Researcher: A methionine lies amid the target's helical site, with leucines, isoleucines and charged residues around it. The target is a protein adenylyltransferase from Methanobacteriaceae, or possibly one domain of it.

Target sequence: MNRELLLKVTQKLRNDERVIFAYLYGSAARGTMREDSDVDIAVFLESPENDPLLEAGISLELEQILDRSVDVRIINHAPAIFINQVLKDGILLISKDDRLRINFEVKNMNEYLDFLPIIKAYDKKRSERYGIG

Starting minibinder, 91 residues: SMTPEEKYERFEELDAEFRELAEEFAEVQKKAEESDDIEEKDELFLEALEIAQRMHSILRKMVEVDPENVEGLLHALMKAIFFLMDFLGLN

Predicted starting complex, target first:
Amino acid sequence: MNRELLLKVTQKLRNDERVIFAYLYGSAARGTMREDSDVDIAVFLESPENDPLLEAGISLELEQILDRSVDVRIINHAPAIFINQVLKDGILLISKDDRLRINFEVKNMNEYLDFLPIIKAYDKKRSERYGIG
Amino acid sequence: SMTPEEKYERFEELDAEFRELAEEFAEVQKKAEESDDIEEKDELFLEALEIAQRMHSILRKMVEVDPENVEGLLHALMKAIFFLMDFLGLN
């Protein structure tokens, strides 16, 4: 995604009073985006309602700017596994409250770390495989 | 409530503790990557996980003292988590 479009998206999100922080993730963030790929954006909202119409609305506003498909995901209550995937490859687009964002990230890291021993025990029972999905 | 000087000193103590844990994690990671023994790798994974949990505990305390100066340490913990994810094939 070129710098001009990225700046326009960032500015739109910055001016959206509902959005506290947001990430670009997926193929666009990794630099592997194809012509027909969606632009994946994760948003943390001040007052999330987990309403599909809210996600669709924000997506449509950004699609008008990018002239391509945008998939917006509200992440306030997303699973820790998903949050850690976003953090792994994602790019922070805006952050209006760094304290809130950092606490959110640390909380999701803790939840993921608590989950890992359970995954390890299950994988050992099924297979002695090592380090492969 | 802490004075600015006390906060600085506390943050620096926690930073030093975190760095020691990060070095321990790196040593365990290297041993795990070099090992050909599945049971040894499993033991090293559990050791690395414990170290990562301690790194997280320190980071939480640092966020309570000064949340805006922890970005580098947050990144280091995330890299530790990614190693653990790769170990389990979750990436």
């Amino acid at each position: 995604m070129n710098r001009e479009l990225l700046l326009k998206v960032t500015q739109k999100l910055r001016n959206d009073e509902r959005v506290i922080f947001a990430y670009l993730y997926g193929s666009a963030a990794r630099g592997t985006m194809r012509e027909d790929s969606d632009v994946d954006i994760a948003v943390f909202l001040e007052s999330p309602e987990n309403d599909p119409l809210l996600e669709a609305g924000i997506s449509l506003e950004l699609e008008q700017i990018l002239d391509r498909s945008v998939d917006v995901r509200i992440i306030n209550h997303a699973p820790a596994i998903f949050i850690n995937q976003v953090l792994k490859d994602g790019i922070l687009l805006i952050s209006k409250d760094d304290r809130l964002r950092i606490n959110f990230e640390v909380k999701n890291m803790n939840e993921y770390l608590d989950f890992l021993p359970i995954i390890k025990a299950y994988d050992k029972k099924r297979s002695e495989r090592y380090g492969i999905g | 409530s802490m004075t600015p000087e006390e906060k600085y000193e506390r943050f620096e103590e926690l930073d030093a503790e975190f760095r020691e844990l990060a070095e321990e994690f790196a040593e365990v990671q290297k041993k795990a990557e070099e090992s050909d023994d599945i049971e040894e790798k499993d033991e090293l994974f559990l050791e690395a996980l414990e170290i990562a949990q301690r790194m997280h505990s320190i980071l939480r305390k640092m966020v309570e003292v000064d949340p805006e100066n922890v970005e580098g340490l947050l990144h280091a913990l995330m890299k530790a988590i990614f190693f653990l994810m790769d170990f389990l094939g979750l990436n």

How does the binder meet that methionine?

Modeller: Its third helix rests on the methionine, target M109, and its second helix runs alongside, over target V106 and L113. These structures and all the binding outcomes come from computation, with nothing measured.

Researcher: Every swap is in the binder, made on the best design so far, the parent sequence. What does E71Q do? E71 forms a salt bridge with target R101.

Modeller: The predicted effect is neutral, so the parent sequence stays. Q71 hydrogen-bonds to the same arginine, which suggests that a polar partner serves about as well as a charged one.

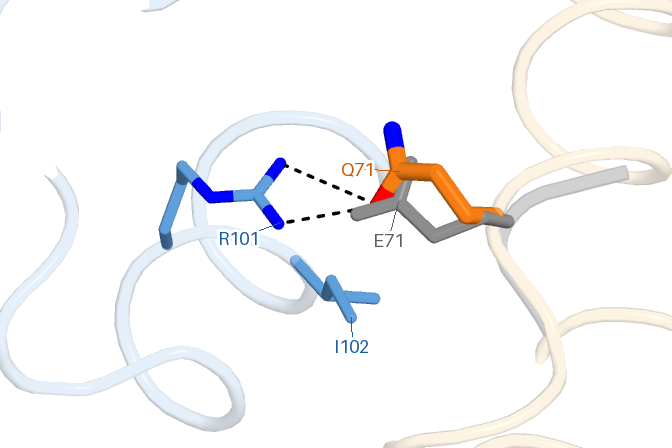
E71Q beside target R101 and I102, with the old side chain gray, the new one orange and target residues blue. Throughout, dashed lines are the polar contacts of just the one model drawn; only those that persist from model to model count as bonds in the text.

Researcher: And K41Y/V63I? In helix 2, K41 has no lasting target contact, while V63 rests against target I102.

Modeller: This mutant is expected to be a weaker binder and is dropped. It has no reliable placement on the target. The extra carbon at 63 might crowd I102, but the tyrosine could also be responsible.

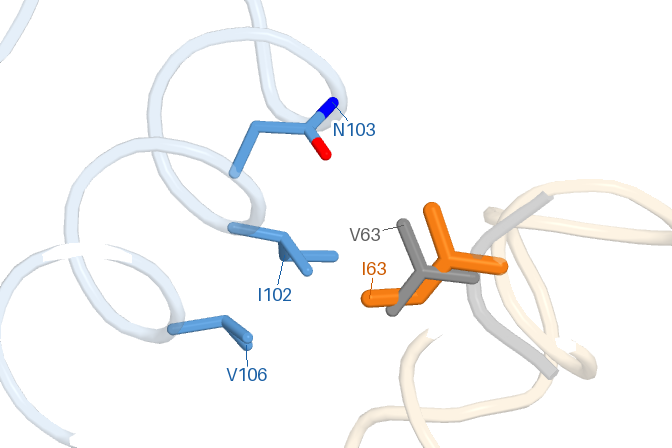
V63I with target I102, N103 and V106.

Researcher: M85A shortens a helix 3 side chain that lies against target Y112. What follows?

Modeller: The modelled interface improves, and M85A enters the parent sequence. Alanine still reaches Y112. A methyl group may be all this spot needs, and alanine favors a helix without a long, flexible chain to immobilize.

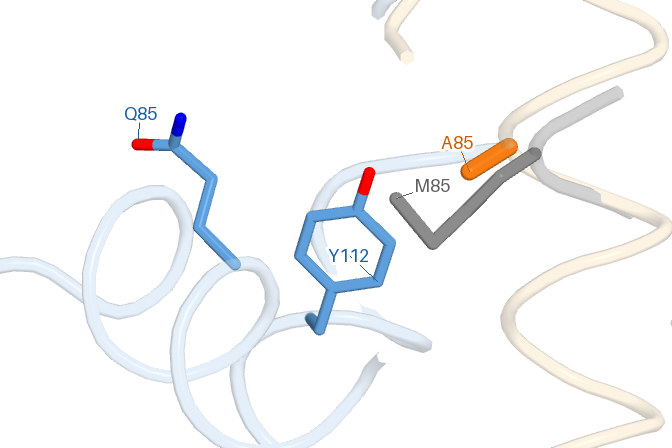
M85A with target Q85 and Y112.

Researcher: What about F82T, where the helix 3 phenylalanine leans on target K88?

Modeller: It is predicted to improve binding and is carried forward. T82 keeps the contact, and binder M78 now reaches K88 too. Removing the ring plausibly makes room around the lysine and gives its charged tip a more polar neighbor.

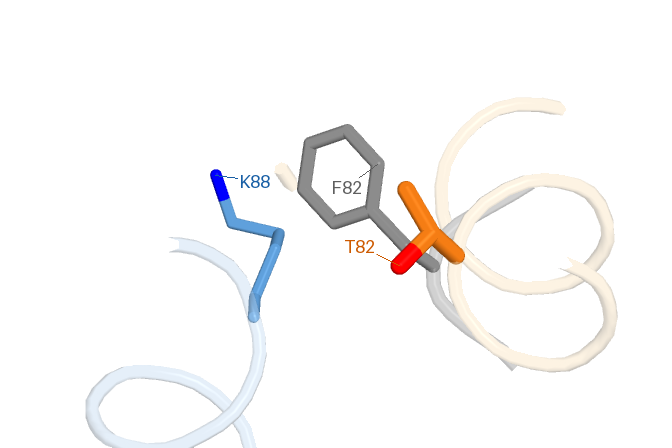
F82T beside target K88.

Researcher: Neither L46 nor E64, both in helix 2, touches the target consistently. How does L46D/E64D fare?

Modeller: The predicted effect is positive, so both swaps stay. D46 forms a salt bridge with target K120, while D64 remains out of contact. Binder D42 trades its packing against K120 for a backbone hydrogen bond, and binder L49 leaves target L116. The new charge pair is the likeliest explanation, though the swaps are not tested separately.

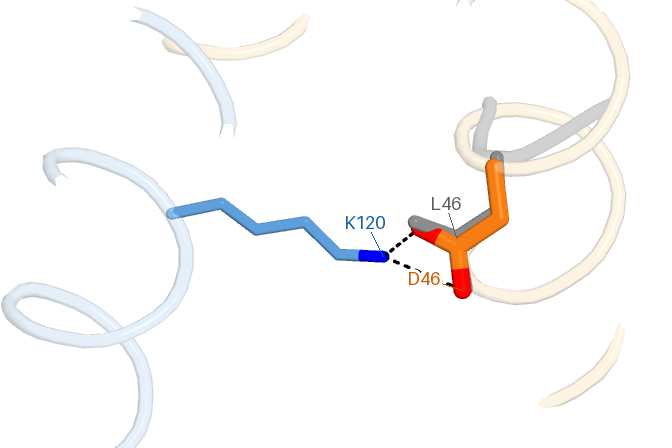
L46D beside target K120.

Researcher: Q53, in helix 2, only grazes target L113 and D114. Does Q53K change anything?

Modeller: The modelled interface is about as good as before, and the swap is not kept. Lysine could in principle pair with D114, but it merely brushes the same residues, with no salt bridge.

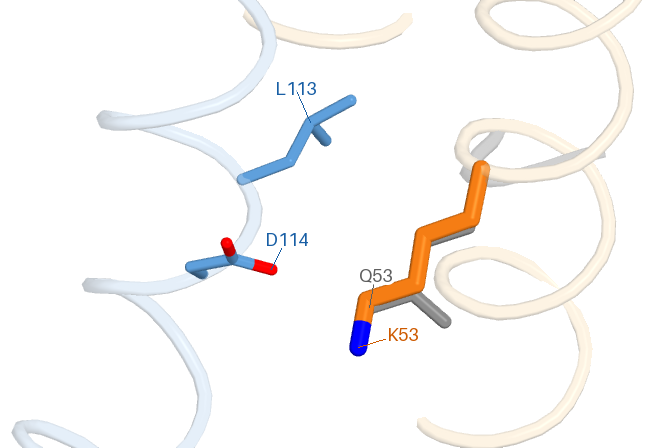
Q53K near target L113 and D114.

Researcher: Take F45D/I81A. F45 in helix 2 lies against target K120, and I81 in helix 3 nestles among target M109, Y112 and L113.

Modeller: The pair is predicted to impair binding severely and is discarded. No dependable binding arrangement emerges. Alanine probably leaves a hollow in the hydrophobic center, and aspartate removes a ring that covers the lysine's carbon chain. Either loss could matter.

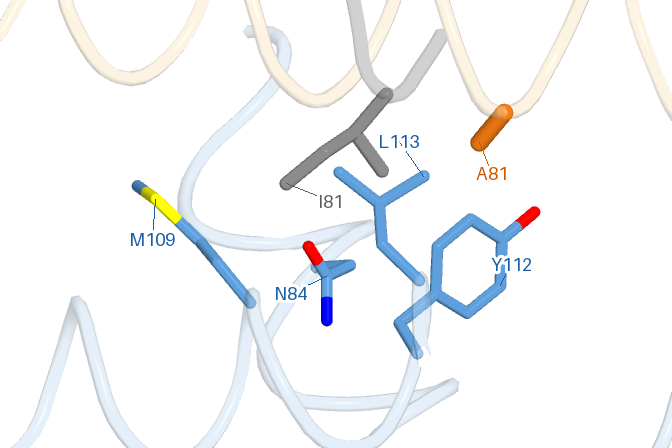
I81A with target N84, M109, Y112 and L113.

Researcher: And R60W/L77V/L88M? R60 skims target V106, L77 sits on target M109, and L88, at the end of helix 3, contacts target L116, I119 and K120.

Modeller: The modelled interface deteriorates sharply, so the parent sequence stands. W60 rests on V106 and V77 still meets M109, but the binder shifts and its M88 has no stable contact. Binder P67 also loses target R99, and binder N91 loses target K88. The bulky tryptophan may displace the binder, or the leucine replacements may fit poorly.

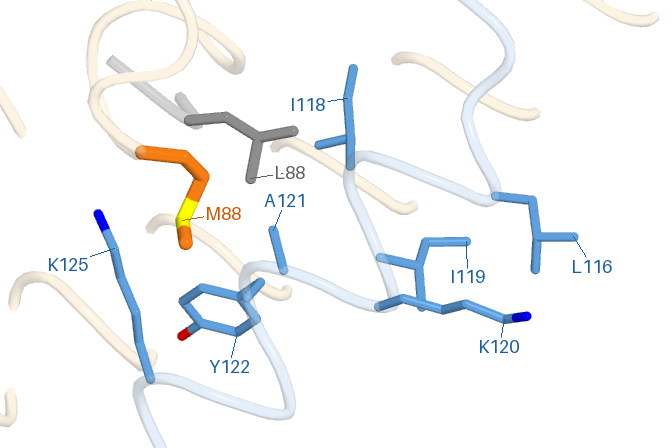
L88M with target L116, I118, I119, K120, A121, Y122 and K125.

Researcher: What of F25Y/P67V/M78L? F25 in helix 1 is off the interface, P67 in a loop touches target R99, and M78 contacts target L87, K88 and M109.

Modeller: This mutant is expected to be a stronger binder and becomes the parent sequence. V67 keeps R99 and adds target I102, L78 keeps the methionine's partners, and Y25 stays clear of the target. Wider hydrophobic coverage at 67 or a less flexible side chain at 78 could explain it, but no swap can be credited alone.

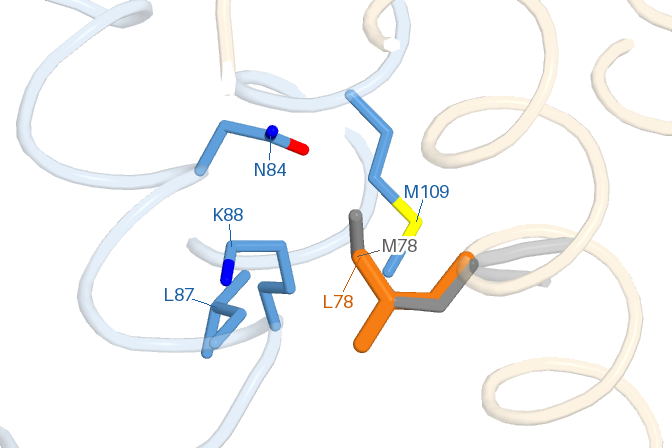
M78L with target N84, L87, K88 and M109.

Researcher: L84 in helix 3 lies against target L116. What happens with L84V?

Modeller: The predicted effect is negative, and leucine stays. V84 still touches L116, but binder D42 loses its backbone hydrogen bond to target K120, and binder L59 loses target V106. The shorter, beta-branched valine may seat the helix differently, with effects across the interface.

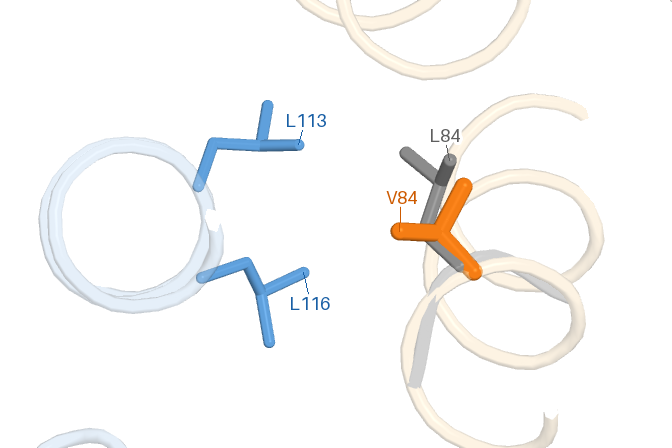
L84V with target L113 and L116.

Researcher: T82D places a negative charge where threonine touches target K88. What is the result?

Modeller: Predicted binding is essentially unchanged, so T82 remains. D82 rests against the lysine without forming a salt bridge, and binder L78 loses its contact there. The position seems to accept a small polar residue with or without a charge.

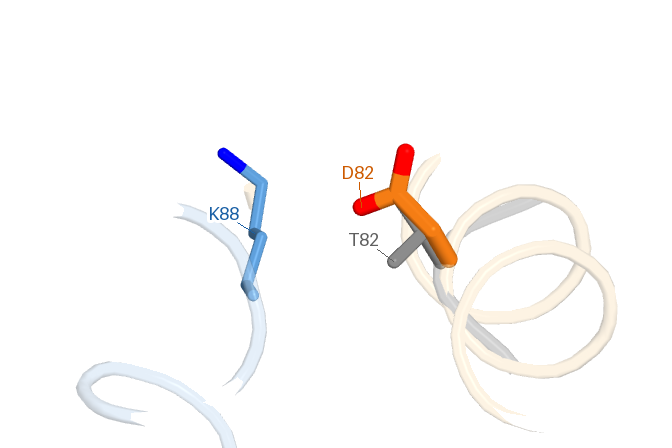
T82D beside target K88.

Researcher: And E27A, at a helix 1 position with no regular target contact?

Modeller: The mutant is expected to bind about as well as the parent sequence and is not adopted. A27 is likewise away from the target. Binder L88 loses target I119, a distant change with no evident explanation.

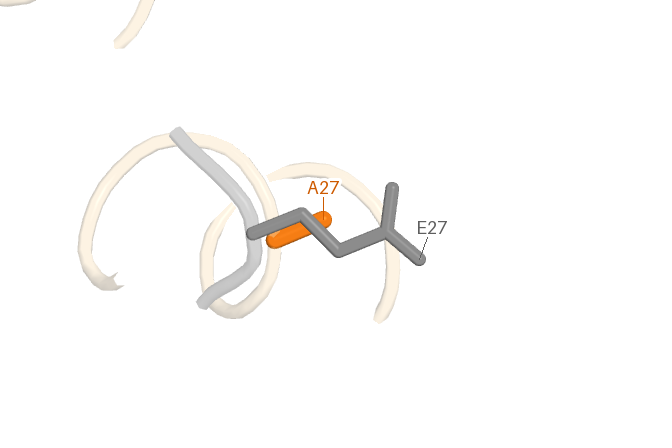
E27A, with no target residue near enough to be drawn.

Researcher: How about L84F/L88V? Both leucines touch target L116, and L88 also reaches target I119 and K120.

Modeller: The predicted effect is strongly negative, and neither swap is kept. Neither new residue holds a contact. Along helix 2, F45 picks up target L116 and L49 picks up target L113, but D42 trades its salt bridge with target K120 for packing, and L59 and V63 lose their partners. Hydrophobicity alone seems insufficient at the end of helix 3, where shape probably counts.

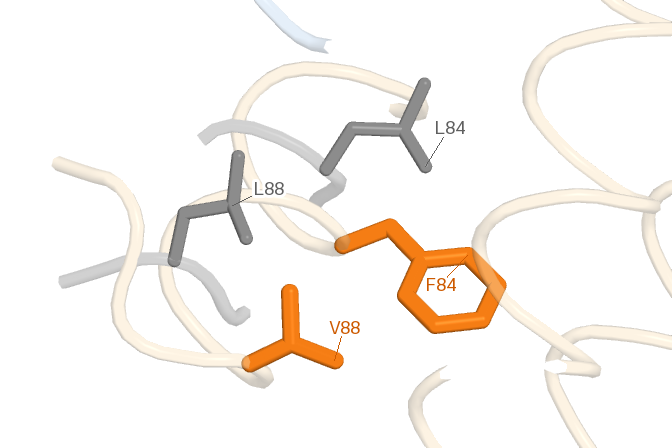
L88V and L84F, with the old binder laid onto the new pose and no target residue near enough to be drawn.

Researcher: Consider V63F/I81L/L90F. V63 touches target I102, I81 sits among target M109, Y112 and L113, and L90 in the tail meets target I119.

Modeller: This is expected to be a much weaker binder and is set aside. Yet F63 spreads over target R99, I102 and N103, L81 keeps the isoleucine's partners, and F90 reaches target I81, F115 and I119. Binder H56 gains target M109, while binder L59 and N91 lose target V106 and K88. The rings may prop the surfaces apart, or leucine may fill the center less well.

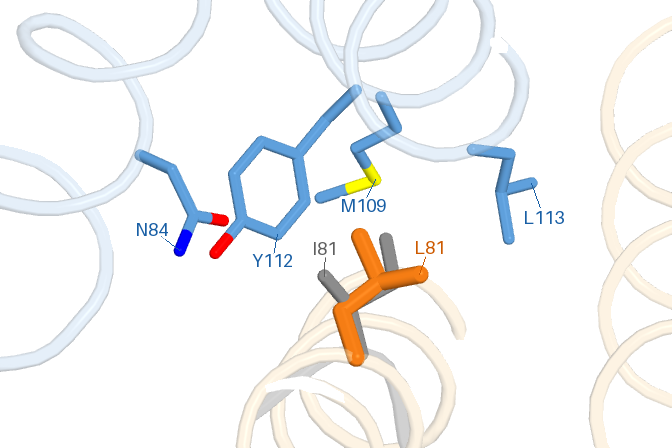
I81L with target N84, M109, Y112 and L113.

Researcher: What does E71Q/I81R do? E71 pairs with target R101, and I81 occupies that same hydrophobic center.

Modeller: It is predicted to impair binding greatly, leaving the parent sequence unchanged. The binder finds no convincing position. E71Q alone is neutral in an earlier background, so suspicion falls on arginine, which would bury a long, charged group among M109, Y112 and L113 of the target.

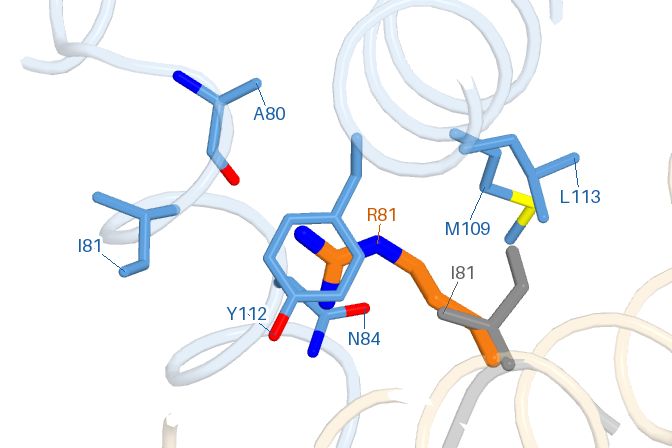
I81R laid onto the earlier design's pose, with target A80, I81, N84, M109, Y112 and L113.

Researcher: H56, in helix 2, hydrogen-bonds to the backbone of target V106 and lies against that residue and target N110. What about H56I?

Modeller: The modelled interface deteriorates badly, so histidine is retained. No trustworthy pose remains. Isoleucine's side chain cannot make the hydrogen bond, and its branched shape differs from the flat ring. With a lone swap, the result points to histidine as an anchor.

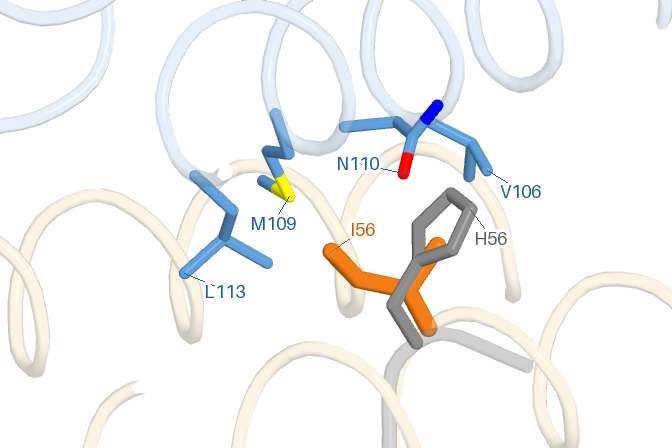
H56I laid onto the earlier design's pose, with target V106, M109, N110 and L113.

Researcher: And L88R, replacing the leucine that touches target L116, I119 and K120?

Modeller: Here the predicted effect is large and negative, and the swap is dropped. R88 keeps only K120, bringing positive charges close together, and binder N91 loses target K88. Repulsion probably adds to the cost of uncovering L116 and I119, which the methionine and valine mutants also fail to hold from this position.

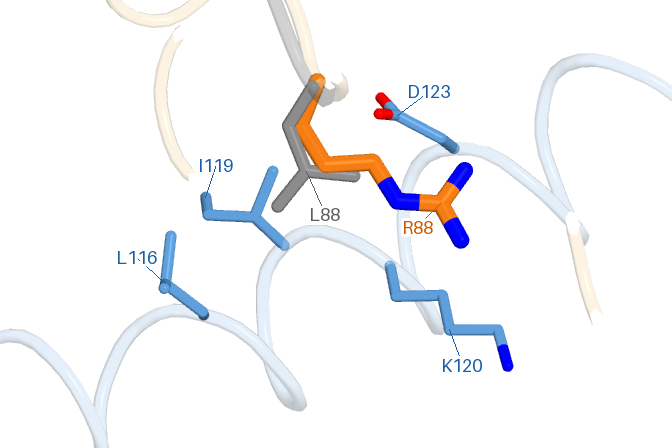
L88R with target L116, I119, K120 and D123.

Researcher: What happens with L59F/L78F? L59 rests on target V106, and L78 on target L87, K88 and M109.

Modeller: A far weaker binder is expected, so both leucines stay. F59 still meets V106, and F78 exchanges K88 for target E105. Binder Q53 loses target L113, and binder L74 loses target I102 and M109. One or both rings are probably too bulky for their neighbors to sit close.

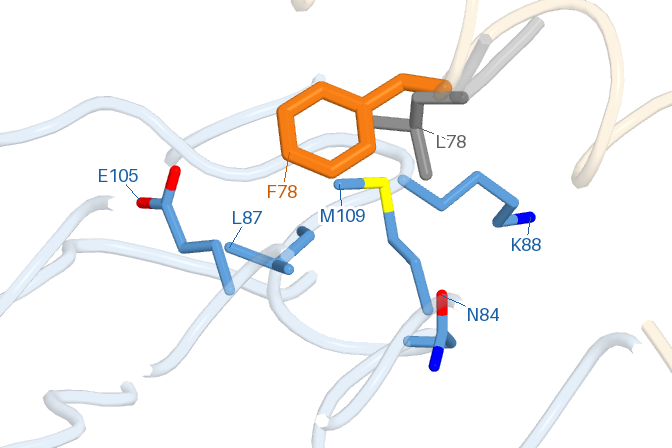
L78F with target N84, L87, K88, E105 and M109.

Researcher: Which design is best overall?

Modeller: The one carrying F25Y/L46D/E64D/P67V/M78L/F82T/M85A. Its interface is confidently predicted, and it is expected to be a much stronger binder than the starting design.

Final sequence: SMTPEEKYERFEELDAEFRELAEEYAEVQKKAEESDDIEEKDELFDEALEIAQRMHSILRKMVDVDVENVEGLLHALLKAITFLADFLGLN

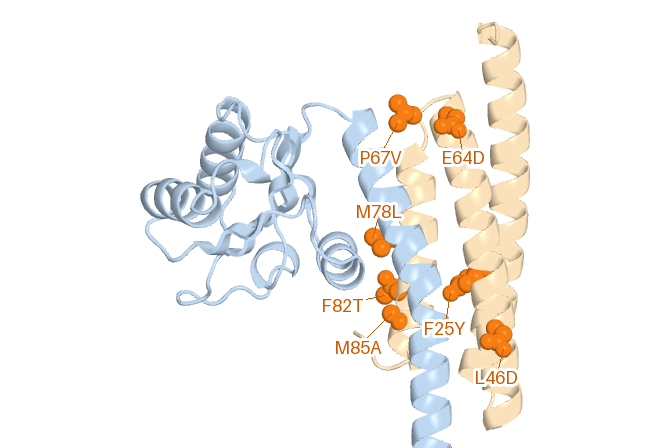
The whole final complex, with the target pale blue, the binder pale orange and side chains that differ from the start as orange spheres.

Researcher: So what does this target want from a binder?

Modeller: The predictions favor medium-sized aliphatic side chains along its hydrophobic stripe. Binder I81, L74, L77 and L78 gather around target M109, binder L84 and L88 cover target L116, and binder L59, V63 and V67 cover target V106 and I102. Histidine at 56 supplies a hydrogen bond to the target backbone.

At the edges, they favor alanine at 85 against target Y112, a small polar residue at 82 beside target K88, and aspartates at 42 and 46 around target K120, with binder F45 alongside. Position 71 accepts glutamate or glutamine.

They argue against positive charge at 81 or 88, replacing H56 with an aliphatic residue, and shortening L84. Shrinking I81 and adding aromatic bulk at 59, 60, 63, 78, 84 or 90 also look unfavorable, though that evidence comes only from combined swaps.